Engineer: The target is a DUF2344 domain-containing protein from Bacillota: MIIRVKFTKKNYLKYISHLDLMRLFQRAFRRGHIPIKYSGGFNPQPKFSIANPLALGIESIEEYMDIDLYKKISTKDFIEIMNKELPDGIRILEAKYTEDKRSISSLISWSYYEIKFTAKKLNNKDEFQDLIGEWLKEDKIIIKKIRRKGNKITERDQDIKSFIGNIVIKDFSSKEDANTESVVRIDCLLKAGDKGNLKPTDFLDAMEKYLDVGIDFDTVEIKRLELFAEEKGRILSPM

The starting nanobody is: EVQLVESGGGVVQPGGSLRLSCVASRIDFSSYVFAWYRQTPGNQRDWLATIFENGQTMYADSVKGRFTVSRDNAKNTVYLQMNSLRPEDTALYYCRDTSYGYWGQGTLVTVSS

The two are predicted to dock like this:
Amino acid sequence: MIIRVKFTKKNYLKYISHLDLMRLFQRAFRRGHIPIKYSGGFNPQPKFSIANPLALGIESIEEYMDIDLYKKISTKDFIEIMNKELPDGIRILEAKYTEDKRSISSLISWSYYEIKFTAKKLNNKDEFQDLIGEWLKEDKIIIKKIRRKGNKITERDQDIKSFIGNIVIKDFSSKEDANTESVVRIDCLLKAGDKGNLKPTDFLDAMEKYLDVGIDFDTVEIKRLELFAEEKGRILSPM
Amino acid sequence: EVQLVESGGGVVQPGGSLRLSCVASRIDFSSYVFAWYRQTPGNQRDWLATIFENGQTMYADSVKGRFTVSRDNAKNTVYLQMNSLRPEDTALYYCRDTSYGYWGQGTLVTVSS
Repeated sequence: MIIRVKFTKKNYLKYISHLDLMRLFQRAFRRGHIPIKYSGGFNPQPKFSIANPLALGIESIEEYMDIDLYKKISTKDFIEIMNKELPDGIRILEAKYTEDKRSISSLISWSYYEIKFTAKKLNNKDEFQDLIGEWLKEDKIIIKKIRRKGNKITERDQDIKSFIGNIVIKDFSSKEDANTESVVRIDCLLKAGDKGNLKPTDFLDAMEKYLDVGIDFDTVEIKRLELFAEEKGRILSPM
Repeated sequence: EVQLVESGGGVVQPGGSLRLSCVASRIDFSSYVFAWYRQTPGNQRDWLATIFENGQTMYADSVKGRFTVSRDNAKNTVYLQMNSLRPEDTALYYCRDTSYGYWGQGTLVTVSS
């Protein structure tokens, strides 16, 4: 039976890798005596999956995972037990048994991000809005992807135009001490999952190449605020 | 600590209108982004509309032109004006803070003849 779980990844724990996050959960399952199923065979593994891996250095208030249990426990007890064993910054917020036969990872279609950065060549919010508008009028937005197939490294073009849902300027302030610098905060909806996936760093690279606003990548702070499923034009919460 | 309380739900005939309210407390309201969702039993929550702290809005295709989201920062309140209601709009309607992920308790809207 599958329990579907919403959790956070915050504070300095944003700097642990996806693999380390998986190990953290495995330890928490063992310490909490969670009745998780294991795969068969030579090297049994606990059966759980995280919906859409979060890149290193990104905070999130809304991550999802499915956990395959061999024994039903109350969702209240599950949350209490797990949160006792998890470090601060990783918190189970919701848990629900699901009859949905689709995995949580196959449901995710969009990620919603808040991105904050310094732009060294930009001091006008309306100019930024206009540049974004012109960029999004392009028929295609091509990025170069590095692909690794065994020993071969190849470079391929990818059109990401359909992977960008929307961009909203949330905050824009000029730095008093800087000639043309501004601190910018945007929200953006980016495609996620098996049908297409746009990393926020690739999105920022593409934006900078077109807009030439002088994004200082050392100042970039990224937070994932929501994950969405999509079904026939409907945007859904995964739970 | 953060608290969102929805209200304004009720029973209405097809073609009718309702205005939902979401009162937020214990936050710096003007800096928060809010969204409306709805849910029917056994289904996932449907996103309907988002209102940003700067007043910009977004709508799901299913409600575009019929629903309007607005905010009153002086009253710490988000509104959802629903016009031309249809039976398929019958649901539990939730307000959500998208910055920190808090949900209200929901308010029930029933559209029936």

Analyst: All structures and outcomes here are computed, so statements about binding describe the predicted quality of the interface and rest on no experiment.

Engineer: Numbering each chain sequentially, how does the nanobody substitution p.Thr98Lys fare?

Analyst: It underperforms badly in silico. Thr98, in CDR3, only grazes target Ile61, Leu225 and Glu226, yet with lysine the nanobody has no reliable placement. Such light contacts do not explain the loss, and the starting design remains the parent.

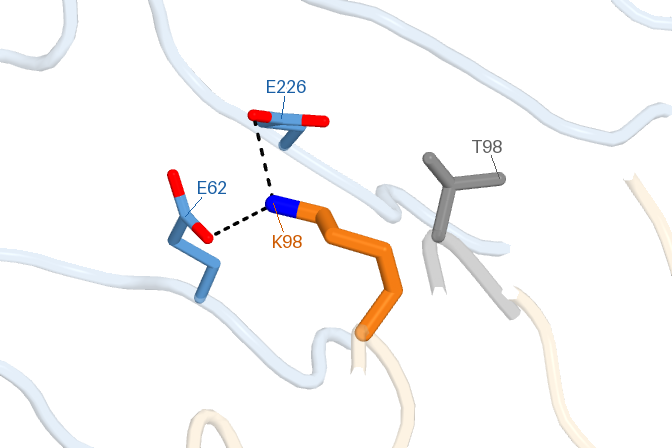
The p.Thr98Lys substitution, with the old side chain in gray, the new one in orange, and target Glu62 and Glu226 in blue. Each close-up shows one of several predicted models, with close polar atoms joined by dashes; a bond that most other predictions lack is treated as absent in the text.

Engineer: What about p.Asn54Asp in CDR2?

Analyst: Predicted affinity is far lower. Asn54 hydrogen-bonds to the backbone of target Ile169, and the mutant cannot be placed with confidence. Aspartate has a similar shape but adds a charge and lacks the amide's hydrogen-bond donor, which that backbone may need.

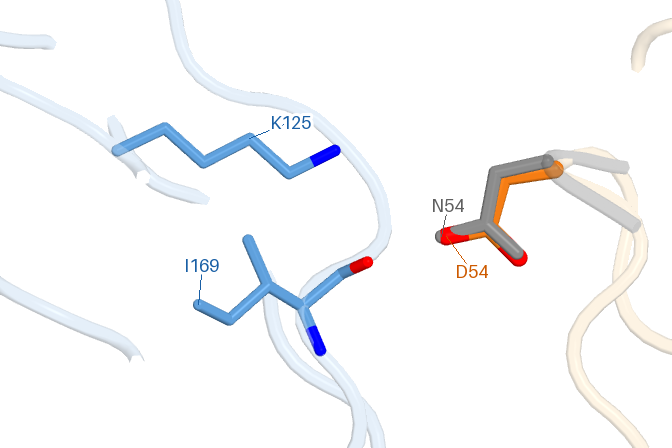
The p.Asn54Asp substitution beside target Lys125 and Ile169.

Engineer: And p.Phe52Trp + p.Gly101Phe?

Analyst: The modelled interface deteriorates severely. In the parent, Phe52 of CDR2 rests against target Tyr112, Val168 and Asp187, while Gly101 of CDR3 brushes target Lys6 and Ile61. The mutant has no dependable binding mode. Either larger side chain could crowd the interface, but their effects cannot be separated.

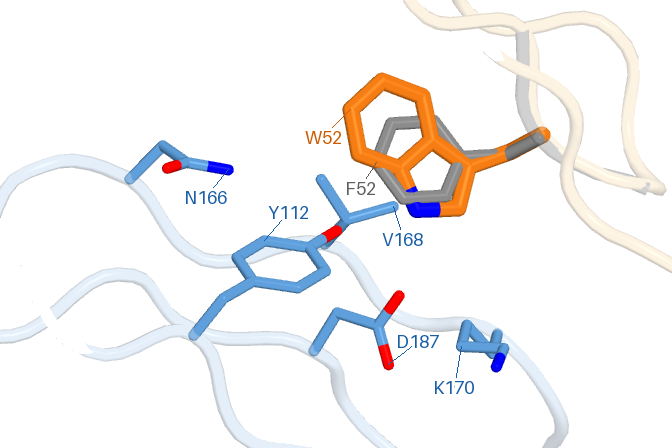
The p.Phe52Trp substitution overlaid on the parent's pose, near target Tyr112, Val168, Lys170 and Asp187.

Engineer: What does p.Val33Thr + p.Tyr100Thr do?

Analyst: This mutant outperforms the parent in silico and replaces it. Binder position 33, in CDR1, gains a hydroxyl at about the same size, and position 100, in CDR3, sheds an aromatic ring. Before and after, they only skim target Lys170 and Ile61 respectively, so the contacts neither explain the gain nor single out one substitution.

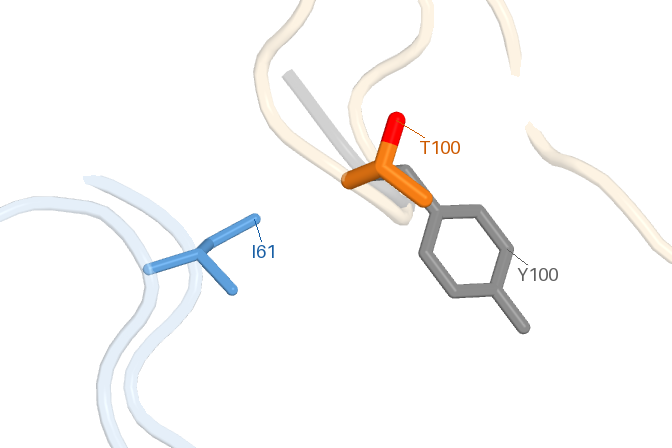
The p.Tyr100Thr substitution next to target Ile61.

Engineer: On that parent, how does p.Phe52Asp do?

Analyst: It is much less likely to bind, by the model. Phe52 now lies against target Val168, Lys170 and Asp187, and aspartate yields no trustworthy complex. It probably forfeits the ring's nonpolar packing while bringing a negative charge near target Asp187.

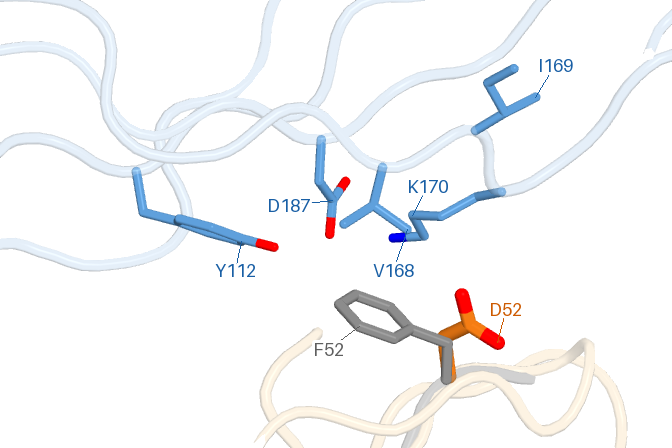
The p.Phe52Asp substitution on the parent's pose, among target Val168, Lys170 and Asp187.

Engineer: What happens with p.Gly101Leu?

Analyst: It is expected to hurt a great deal. Gly101 lightly contacts target Lys6 and Ile61, and leucine leaves the nanobody's position unresolved. Together with the phenylalanine mutant, this suggests that the site has little room or that the loop needs glycine's backbone freedom.

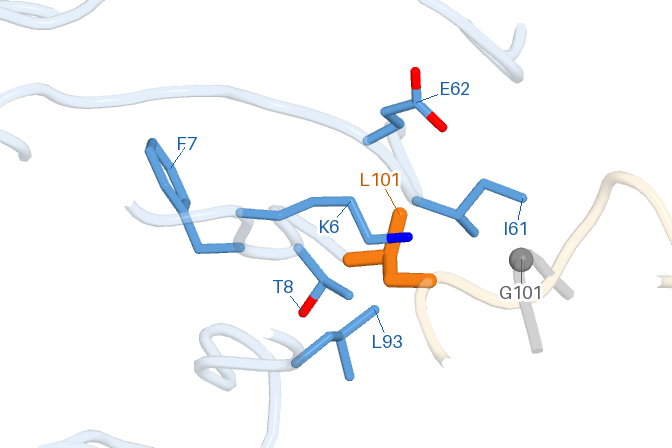
The p.Gly101Leu substitution superimposed on the parent's pose, with target Lys6, Ile61, Glu62 and Leu93.

Engineer: And a positive charge in CDR2, p.Phe52Lys?

Analyst: Predicted affinity falls steeply, and no convincing complex forms. Lysine could in principle pair with target Asp187, but a flexible, charged chain seems a poor replacement for a flat ring against target Val168 and Lys170, and the latter may repel it.

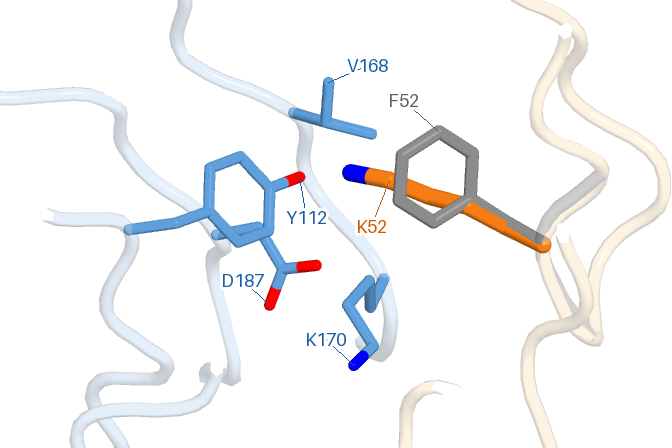
The p.Phe52Lys substitution laid over the parent's pose, facing target Tyr112, Val168, Lys170 and Asp187.

Engineer: How about p.Thr33Val + p.Glu53Asn?

Analyst: The pair underperforms by a wide margin in silico, with no reliable placement. The first substitution restores the starting valine at a site that hardly meets target Lys170. The second removes the CDR2 charge that forms a salt bridge with target Arg185. That loss might matter, but neither change is isolated.

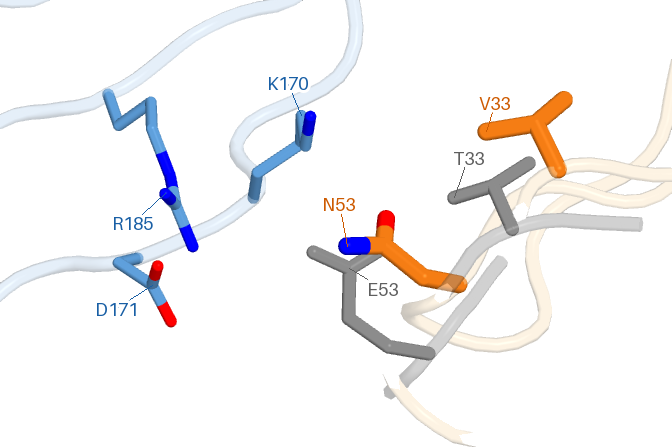
The p.Thr33Val + p.Glu53Asn substitutions with target Lys170, Asp171 and Arg185.

Engineer: What does p.Thr98Lys do on the current parent?

Analyst: Here the modelled interface improves, and the substitution is kept. Thr98 sits against target Glu226 in this parent; Lys98 makes a salt bridge to that acid and lies along target Tyr112. The same substitution was very damaging in the starting design, so its effect appears to depend on binder position 33, 100 or both.

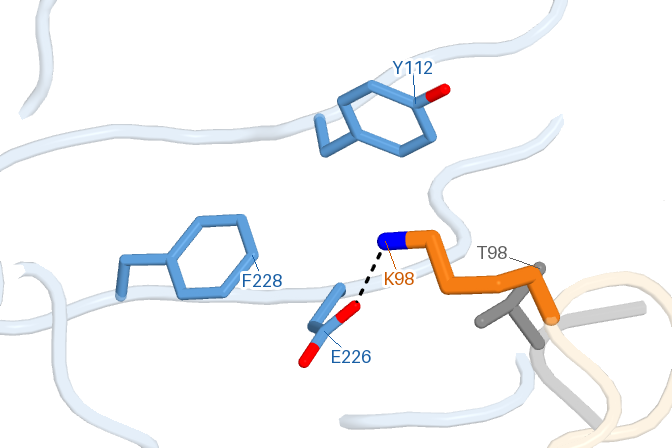
The p.Thr98Lys substitution beside target Tyr112, Glu226 and Phe228.

Engineer: And its neighbour, p.Ser99Lys?

Analyst: Predicted affinity is higher, making this mutant the parent. Serine and lysine both just graze target Ile61, so direct contacts offer no explanation. Longer-range attraction to target Glu62 and Glu226 is one possibility.

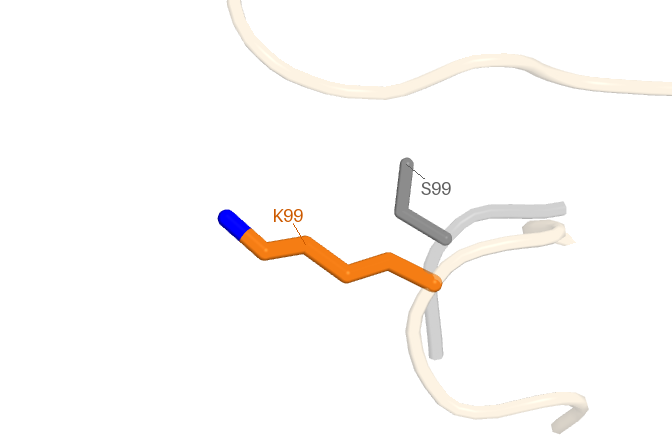
The p.Ser99Lys substitution, with no target residue near enough to draw.

Engineer: What comes of p.Glu53Asp + p.Thr100Val?

Analyst: The modelled interface deteriorates sharply. Glu53 leans on target Lys170 and forms salt bridges with it and target Arg185. Aspartate, one methylene shorter, keeps only the Arg185 bridge. Binder position 100 remains marginally in touch with target Ile61. Lost reach is a plausible cause, though the valine may contribute.

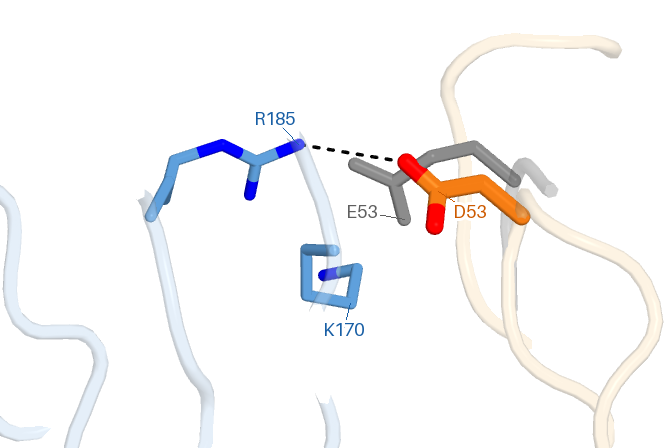
The p.Glu53Asp substitution with target Lys170 and Arg185.

Engineer: How does p.Asn54Tyr + p.Lys98Leu compare?

Analyst: By the model, it is far less likely to bind, and its placement is uncertain. The parent's Asn54 hydrogen-bonds to the backbone of target Ile169 and Lys170, while Lys98 engages target Tyr112 and Glu226. Bulky tyrosine is unlikely to reproduce those hydrogen bonds, and leucine cannot form a salt bridge. Either could be responsible.

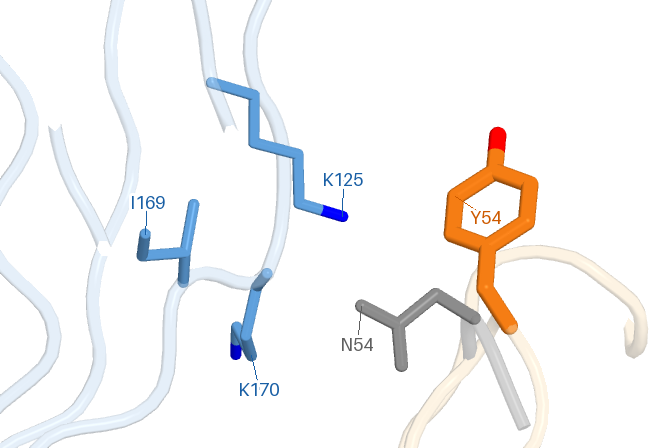
The p.Asn54Tyr substitution mapped onto the parent's pose, near target Lys125, Ile169 and Lys170.

Engineer: What about p.Glu53Asn alone?

Analyst: Predicted affinity is about the same, and the parent stays. The salt bridges to target Lys170 and Arg185 give way to a hydrogen bond with target Asp171, which may compensate. Those bridges therefore look dispensable in this parent, a reason not to blame the earlier double mutants on lost salt bridges alone.

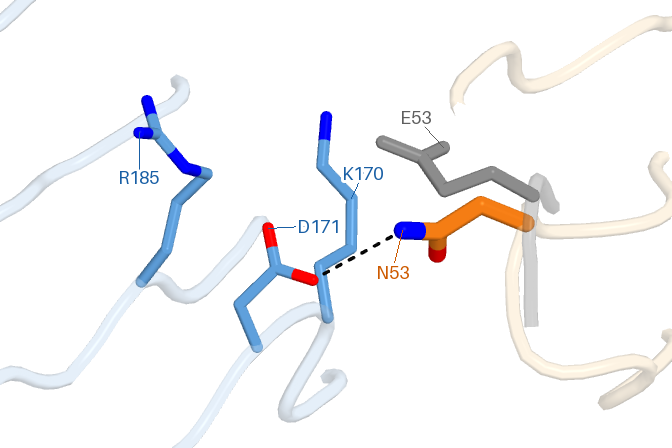
The p.Glu53Asn substitution among target Lys170, Asp171 and Arg185.

Engineer: And p.Glu53Lys + p.Thr100Ile?

Analyst: Together they are expected to hurt greatly, leaving no credible complex. Lysine puts a positive charge where glutamate paired with target Lys170 and Arg185, so repulsion is plausible. However, isoleucine also replaces a threonine that brushes target Ile61, and both mutants that swap Thr100 for a nonpolar residue fare poorly, so the cause stays open.

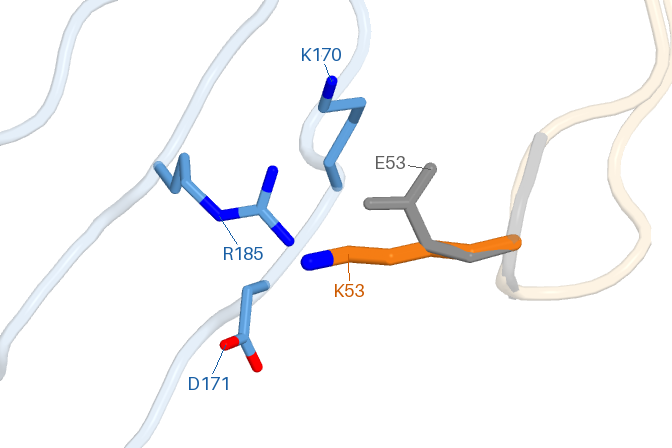
The p.Glu53Lys substitution overlaid on the parent's pose, with target Lys170, Asp171 and Arg185.

Engineer: How does p.Phe52Lys behave in this background?

Analyst: It again underperforms heavily in silico. The ring that met target Val168, Lys170 and Asp187 is gone, and no well-defined arrangement takes its place. Unlike lysine at binder position 98, it is disfavored in both backgrounds.

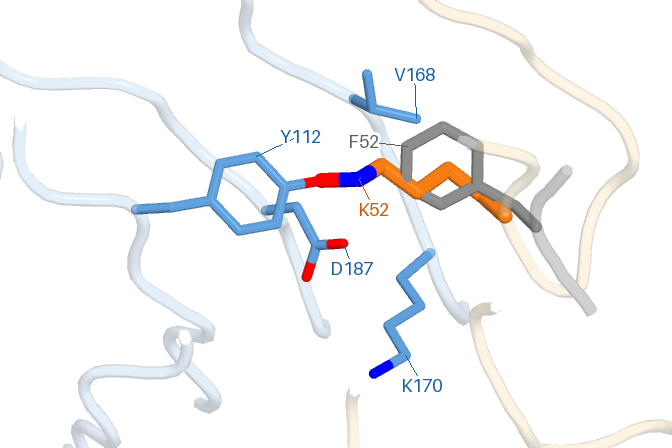
The p.Phe52Lys substitution near target Tyr112, Val168, Lys170 and Asp187.

Engineer: What is the result of p.Lys98Asn + p.Tyr102Asn?

Analyst: The pair is expected to help and is carried forward. Binder position 98 gives up its contact with target Tyr112 and its salt bridge to target Glu226, settling against target Leu225. Binder Arg96 also gains a hydrogen bond to that leucine's backbone. Neither residue at binder position 102 contacts the target consistently. The shorter Asn98 may let CDR3 seat more closely, but the credit belongs to the pair.

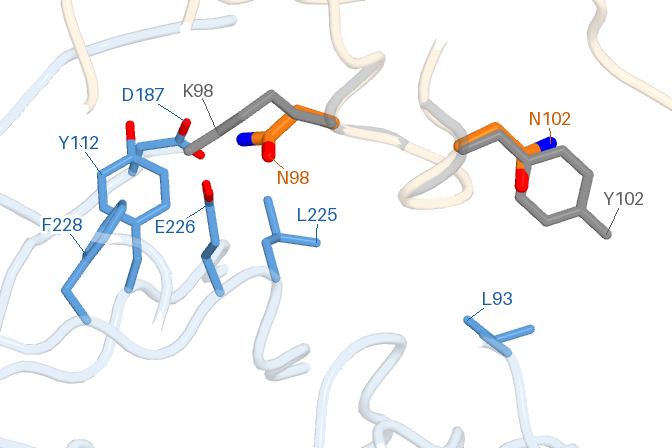
The p.Lys98Asn + p.Tyr102Asn substitutions with target Tyr112, Leu225, Glu226 and Phe228.

Engineer: From there, what does p.Asn98Val do?

Analyst: Predicted affinity is much lower, so Asn98 stays. Valine contacts target Glu226 in place of Leu225, and binder Arg96 loses both its hydrogen bond to the Leu225 backbone and its packing against Glu226. The branched, nonpolar side chain may be displacing the arginine.

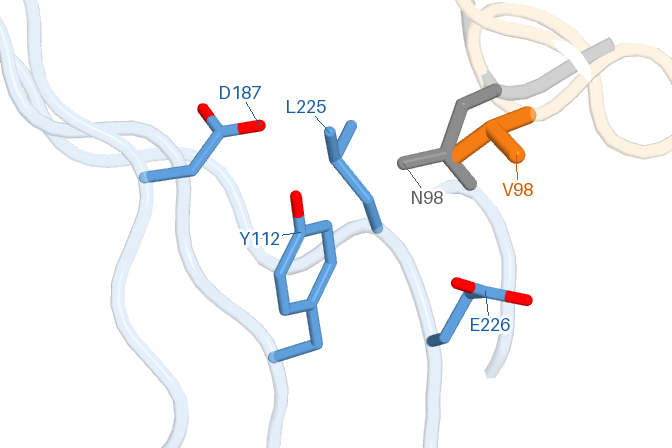
The p.Asn98Val substitution beside target Tyr112, Asp187, Leu225 and Glu226.

Engineer: Which design ranks highest overall?

Analyst: The one carrying p.Val33Thr + p.Thr98Asn + p.Ser99Lys + p.Tyr100Thr + p.Tyr102Asn. It far outperforms the start in silico, and its interface is predicted with confidence. Its sequence is: EVQLVESGGGVVQPGGSLRLSCVASRIDFSSYTFAWYRQTPGNQRDWLATIFENGQTMYADSVKGRFTVSRDNAKNTVYLQMNSLRPEDTALYYCRDNKTGNWGQGTLVTVSS

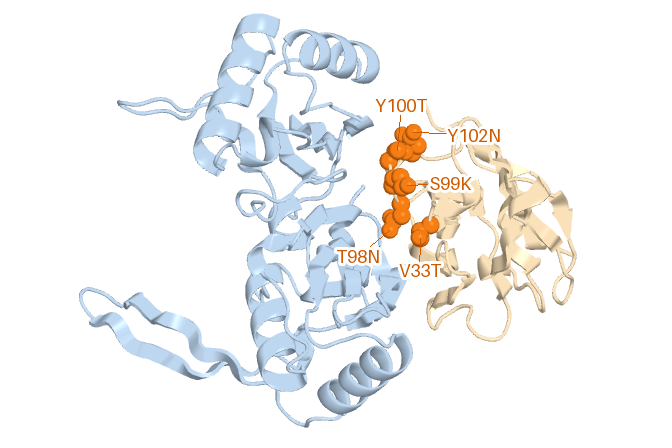
The whole final complex, with the target in pale blue, the binder in pale orange, and side chains that differ from the start as orange spheres.

Engineer: What does this target want from a binder?

Analyst: In CDR2, the predictions favor the Phe52 ring against target Val168 and Lys170, and the small amide of Asn54 on the backbone of target Ile169 and Lys170. Binder position 53 accepts glutamate or, in at least one background, asparagine. Nearby, Gln56 also bonds to the target Ile169 backbone, and Met58 rests on target Asn166.

In CDR3, they favor Arg96 pairing with target Glu62 and Glu226 and reaching the backbone of target Leu225, with Asn98 alongside. Glycine suits binder position 101, whose backbone bonds to target Lys6. Lys99 is favored despite minimal contact.

The framework also carries much of the modelled interface, although no mutant probes it. Tyr37 hydrogen-bonds to target Glu226, Arg45 and Asp46 form salt bridges with target Glu94 and Arg234 respectively, and Gln44 and Trp47 lie along target Ile235 to Met239.

The predictions argue against a charge at binder position 52, aspartate at 54, valine at 98 and bulk at 101. Lysine or aspartate at 53 and nonpolar replacements for Thr100 are suspect, though seen only in pairs. Lysine at 98 is favored or disfavored according to its parent, so each substitution is best judged in the design that will carry it.